The starting design is a nanobody modelled against the antiterminator LoaP from Eubacteriales, where it lies across a mostly helical surface and the adjoining loops. All structures and outcomes here are computed predictions, and real binding may differ.

Target sequence: MWYAVQVETGKESVIKDYCSKLVNRTTYNDIFVLRFNKVKKFYGKWHQESKVMFPGYIFIDTDTPEQVYEALKKVPAFTSLLGRDKDSFVPIERSKEELFREMVNDNYEIAMSCGLIEGDKVTITDGPLAGKEAMICKINRHKRAATLNVEMFGDKVGVTVGLEVVEKKD

Starting nanobody: QVQLQESGGGLVQAGGSLRLSCAASGSISDDAVMGWYRQAPGKQRELVAVIFDDSRILADSVKGRFTISRDNAKNTVYLQMDSLRPEDTAVYYCNAHEPGPDILNYWGQGTQVTVSS

Numbering is sequential along each chain, without an antibody scheme. The binder's Val33, Phe52 and Ile57 cover the target helix bearing Val14 and Tyr18, while its Asp31 and Asp53 form salt bridges with the target's Lys21. CDR3 reaches the target's Leu22 and its Lys74 to Pro76 loop, and the framework residues Tyr37, Leu47 and Trp107 meet the target between Pro76 and Leu81. Each design mutates the incumbent, the best binder so far.

The first design is S55R+L58I, in CDR2. Ser55 only grazes the target's Val14, and Leu58 makes a backbone hydrogen bond to its Lys11. The mutations boost predicted affinity, and this design becomes the incumbent. Ile58 keeps the hydrogen bond, while Arg55 lies against Val14 and forms a salt bridge with the target's Asp17. Arginine's reach and charge probably explain the gain, although neither mutation is tested alone.

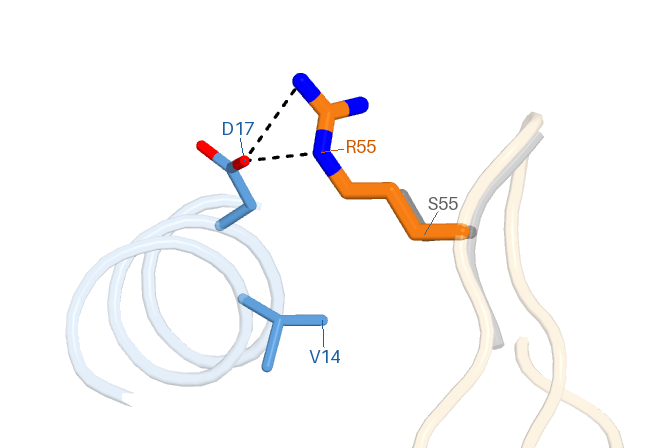
S55R beside the target's Val14 and Asp17, with the old side chain gray, the new one orange and target residues blue. Each close-up shows one of several predicted models, with close polar atoms joined by dashes; the text goes by what most predictions agree on, which may be fewer bonds.

F52E+P101L replaces Phe52, which rests on the target's Val14, Asp17 and Tyr18, and CDR3's Pro101, which brushes its Asn24. The modelled complex binds far less tightly than the incumbent. No reliable pose emerges, plausibly because glutamate removes a hydrophobic ring and brings negative charge near Asp17.

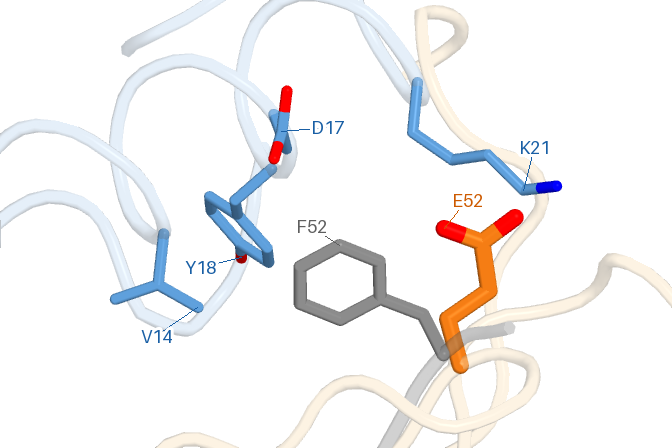
F52E laid onto the earlier pose, near the target's Val14, Asp17, Tyr18 and Lys21.

R55A+I57L+P99G alters the arginine paired with the target's Asp17, the isoleucine against its Val14, Tyr18 and Leu81, and the proline against its Lys21. Put simply, the binder is predicted to stick much less tightly. Leu57 keeps the same partners, but Ala55 has no lasting contact and Gly99 only skims the helix. The lost salt bridge and a more flexible CDR3 may outweigh new contacts elsewhere, including a hydrogen bond from the binder's His97 to Tyr18.

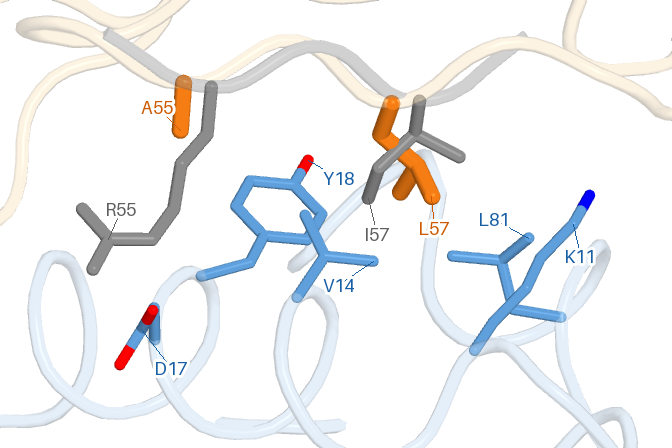
I57L and R55A among the target's Lys11, Val14, Asp17, Tyr18 and Leu81.

F52V+N95F changes the helix-covering Phe52 and Asn95, which lightly touches the target's Pro76. We would expect binding far weaker than the incumbent's. The variant cannot be placed with confidence. Valine may be too short to cover the helix, or phenylalanine too bulky at the base of CDR3.

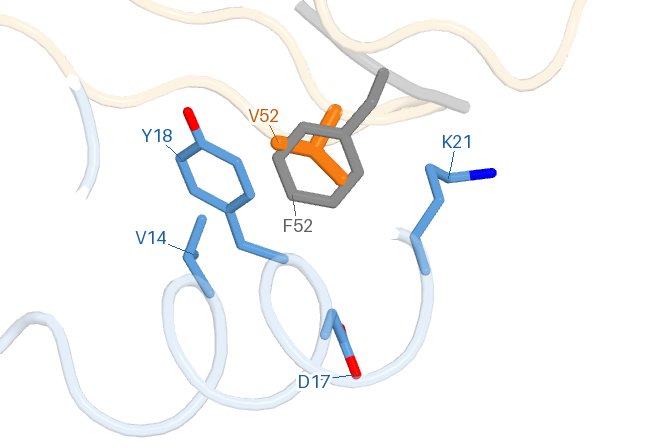
F52V beside the target's Val14, Asp17, Tyr18 and Lys21.

R55T+I58L+P99I changes the binder's partners for the target's Asp17, Lys11 and Lys21, respectively. These mutations severely compromise predicted affinity, leaving no dependable pose. Since the starting design accommodates Leu58, suspicion falls on the loss of arginine's charge or proline's rigidity.

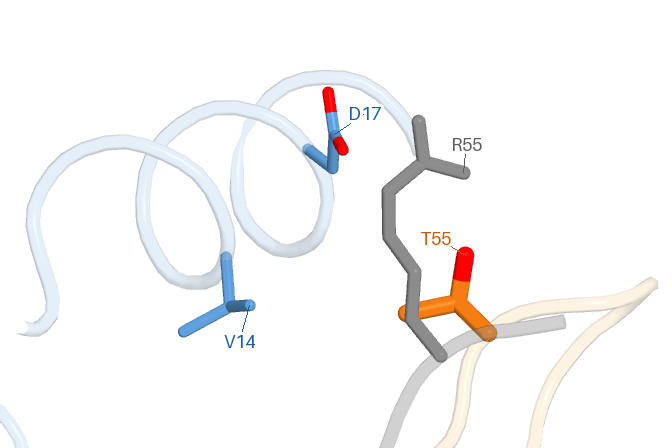
R55T beside the target's Val14 and Asp17.

F52L+R55Y+I103F replaces both CDR2 residues that contact the target's Val14 and Asp17, along with Ile103, which touches its Ala71. The complex is predicted to be much less stable than the incumbent's. The binder moves to another site, with Leu52 on the target's Trp46, Tyr55 hydrogen bonded to its Glu164 and Phe103 along its C-terminal stretch. This suggests a weakened hold on the original helix.

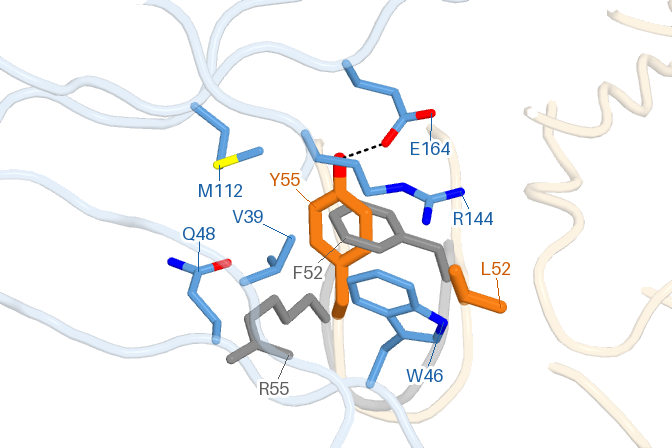
R55Y and F52L, with the old binder laid onto the new pose, near the target's Val39, Trp46, Met112, Arg144 and Glu164.

H97V+I103K+N105W reworks CDR3, where His97 contacts the target's Leu22, Val75 and Pro76, Ile103 meets its Ala71, and Asn105 grazes its Lys74 and Pro76. In the model, this binder sticks about as well as before, and the incumbent stays. Val97 retains Leu22, Lys103 lies along the target's Leu22 and Val23, and Trp105 takes over Val75 and Pro76. The new nonpolar contacts may offset losses elsewhere, including the binder's Asp31 salt bridge.

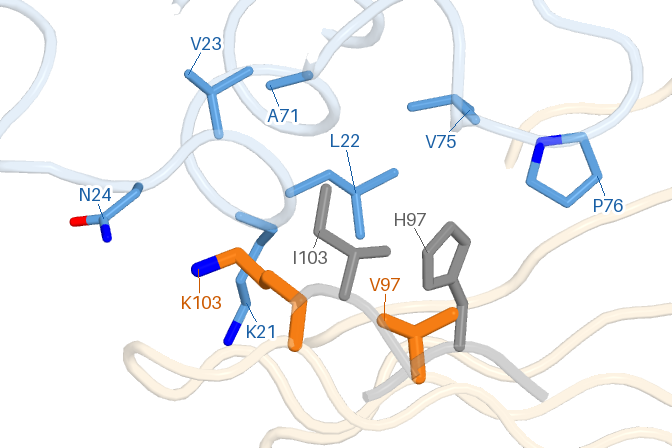
I103K and H97V near the target's Leu22, Val23, Ala71, Val75 and Pro76.

D31T+F52M+I58V changes Asp31, paired with the target's Lys21, Phe52 on the helix, and Ile58, whose backbone bonds to the target's Lys11. Expected binding is much weaker than the incumbent's. No pose is trustworthy, so contacts cannot explain the result, though threonine cannot form Asp31's salt bridge.

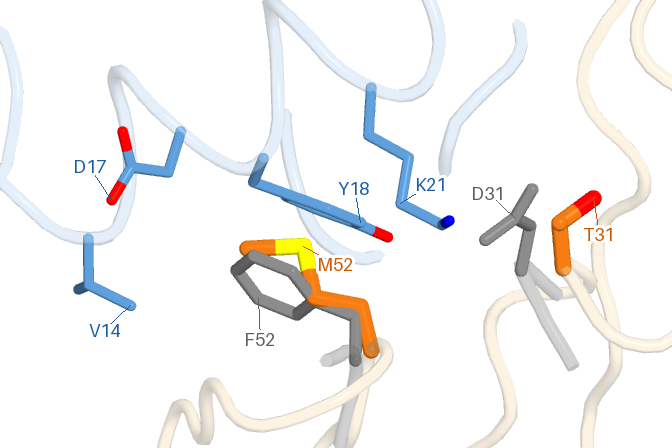
F52M and D31T beside the target's Val14, Asp17, Tyr18 and Lys21.

F52M+I58V+H97A repeats those CDR2 mutations, leaves Asp31 alone and shortens His97, which lies against the target's Leu22, Val75 and Pro76. The mutations raise predicted affinity, and all three carry forward. Met52 keeps phenylalanine's partners, Val58 keeps the backbone bond, and Ala97 still touches Leu22 and Pro76. The binder's Pro99 and Ile103 now reach Leu22, perhaps because alanine lets CDR3 settle closer. The contrast with the previous design points to Asp31, Ala97 or both.

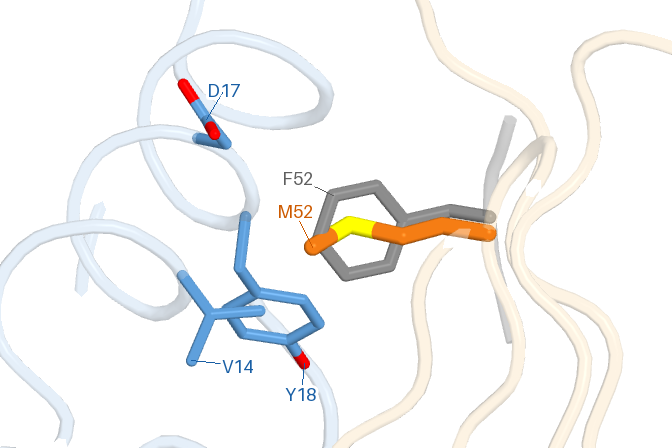
F52M beside the target's Val14, Asp17 and Tyr18.

V33Q+D53Q puts glutamine in place of Val33, which sits against the target's Tyr18, Lys21 and Leu22, and Asp53, which pairs with that lysine. The computed complex binds far more weakly than the new incumbent. Gln33 shifts toward the target's Pro76, Gln53 scarcely reaches Lys21, and the binder's Asp31 loses its salt bridge too. An uncompensated lysine and a polar group on a hydrophobic patch are both likely costs.

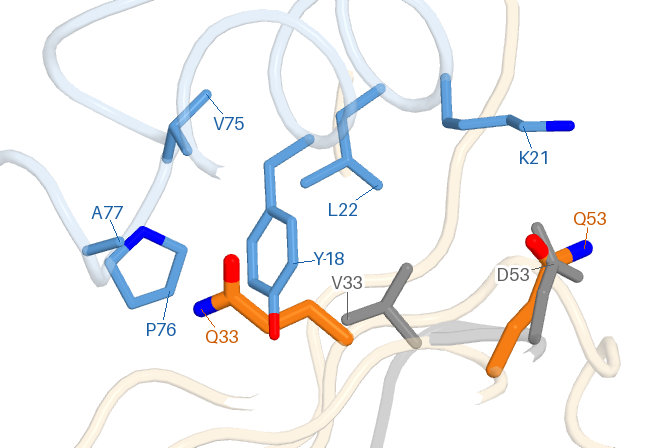
V33Q and D53Q near the target's Tyr18, Lys21, Leu22 and Pro76.

D31E+R55Y+P101I changes the residues salt-bridged to the target's Lys21 and Asp17, plus Pro101, now backbone-bonded to its Asn24. The binder is predicted to hold on much less tightly. Glu31 preserves its salt bridge, but Tyr55 offers Asp17 a neutral hydrogen bond, probably a poor substitute for a charge pair. Ile101 touches Asn24 without bonding to it, and the binder's Val58 loses its backbone bond.

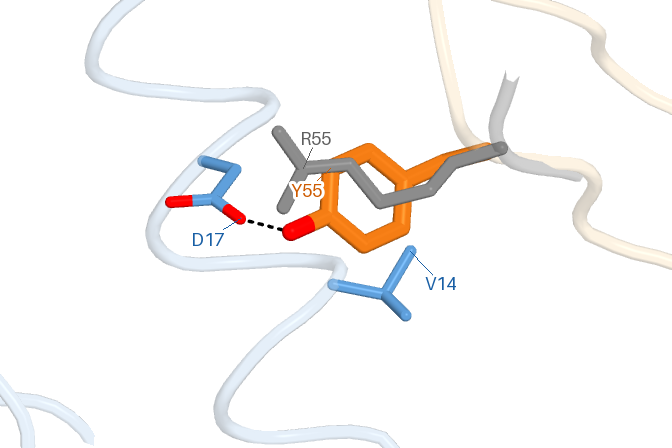
R55Y beside the target's Val14 and Asp17.

I57G+P99D replaces Ile57, set among the target's Val14, Tyr18 and Leu81, and Pro99, against its Lys21 and Leu22. We would expect far weaker binding than the incumbent's. The pose becomes uncertain. Glycine presumably leaves a hydrophobic gap, while aspartate may suit Leu22 poorly despite the neighbouring lysine.

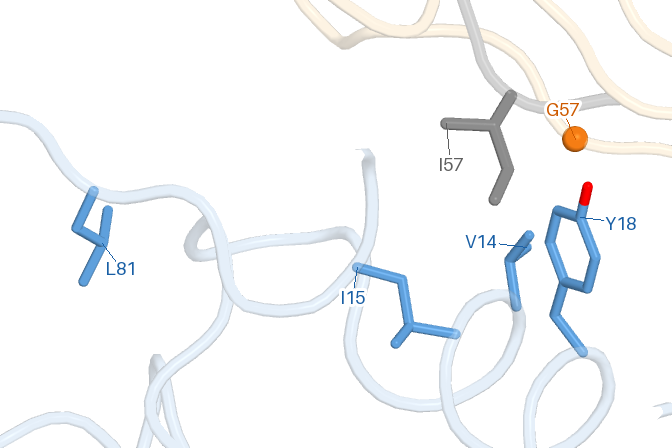
I57G among the target's Val14, Ile15, Tyr18 and Leu81.

D31G+D102S+I103H removes aspartates paired with the target's Lys21 and Lys74, respectively, and an isoleucine touching its Leu22, Lys74 and Val75. The mutations sharply reduce predicted affinity. Gly31 holds Lys21 only through the backbone, Ser102 makes no steady contact, and His103 retains only Lys74. Charge pairing and hydrophobic cover disappear together, so either could be responsible.

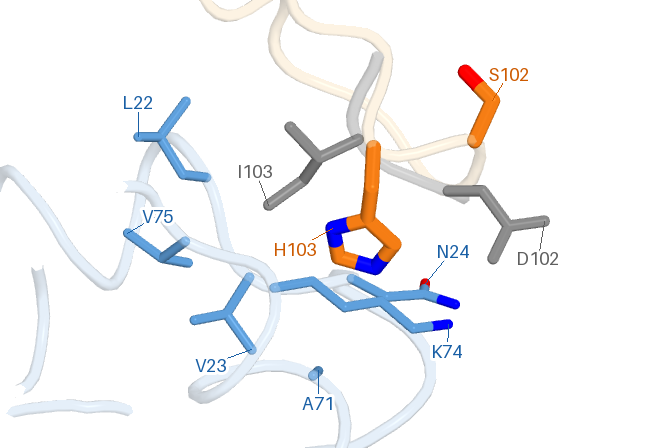
I103H and D102S near the target's Leu22, Asn24, Lys74 and Val75.

A97Q+N105Q lengthens Ala97, on the target's Leu22 and Pro76, and Asn105, hydrogen bonded to the backbone of its Lys74. The modelled complex binds less tightly than the incumbent. Both glutamines keep those contacts, and Gln97 adds a hydrogen bond to the target's Tyr18, but the binder's Leu47, Asn95 and Ile103 lose interactions. The longer polar side chains may disturb the surrounding fit.

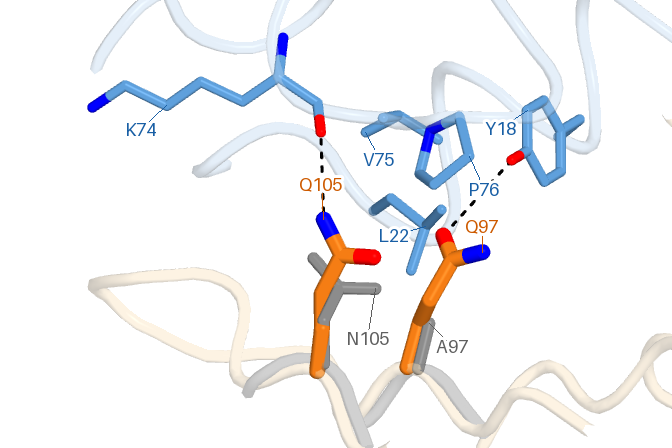
A97Q and N105Q near the target's Tyr18, Leu22, Lys74, Val75 and Pro76.

M52F+I103M restores phenylalanine where Met52 covers the target's Val14, Asp17 and Tyr18, and replaces Ile103 against its Leu22, Lys74 and Val75. Put simply, the binder is predicted to stick more tightly, and it becomes the incumbent. Phe52 keeps the same partners, while Met103 extends to the target's Pro76. A rigid ring and a flexible nonpolar chain may fill their sites better, though their contributions are not separated. The gain comes despite the binder's Asn105 losing its hydrogen bond.

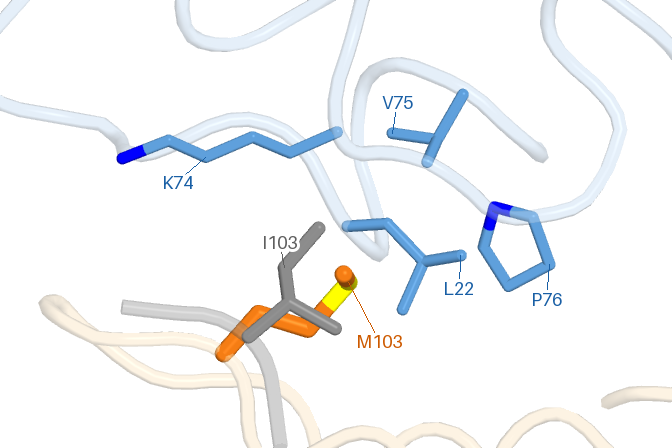
I103M beside the target's Leu22, Lys74, Val75 and Pro76.

D53Y+N95I+G100R changes Asp53, paired with the target's Lys21, Asn95 against its Pro76, and Gly100, which skims its Asn24. Expected binding falls far below the incumbent's, with no credible pose. Removing an acid and adding arginine plausibly works against this lysine-bearing surface.

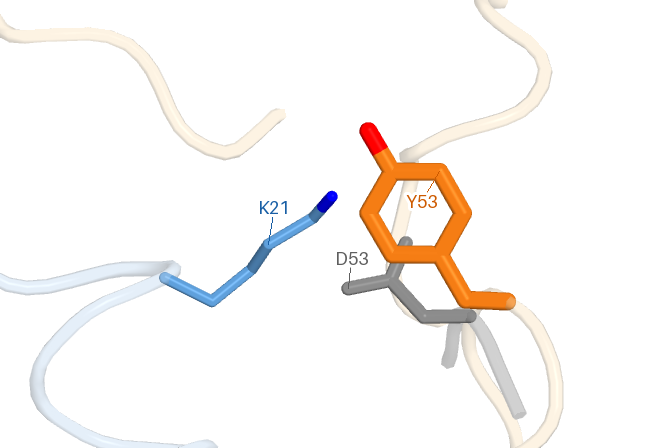
D53Y laid onto the earlier pose, beside the target's Lys21.

The best design overall is therefore the M52F+I103M variant, which differs from the start by S55R+L58V+H97A+I103M. It has a confidently modelled interface and is predicted to bind far better than the starting nanobody.

Final nanobody: QVQLQESGGGLVQAGGSLRLSCAASGSISDDAVMGWYRQAPGKQRELVAVIFDDRRIVADSVKGRFTISRDNAKNTVYLQMDSLRPEDTAVYYCNAAEPGPDMLNYWGQGTQVTVSS

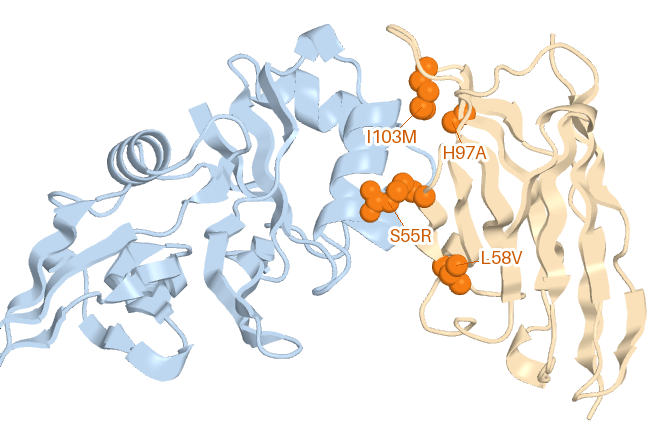
The final complex, with the target pale blue, the binder pale orange and side chains that differ from the start as orange spheres.

The predictions favor hydrophobic cover over the target's Val14, Tyr18 and Leu22, supplied by the binder's Val33, Ile57 and phenylalanine or methionine at 52. They favor complementary charges around it, with Arg55 facing the target's Asp17, and Asp31 and Asp53 facing its Lys21. Position 58 bonds through its backbone and accommodates leucine, isoleucine or valine. In CDR3, the preferred arrangement keeps Pro99 and Pro101, with a small residue at 97 and methionine at 103 spanning the target's Leu22 and Pro76, beside the unchanged framework contacts.

Because mutations come in groups, these preferences are inferences. The predictions disfavor neutralizing the charge pairs, shrinking the hydrophobic residues at 52 and 57, and placing glutamine at 33 or 97, even where a new hydrogen bond appears in return.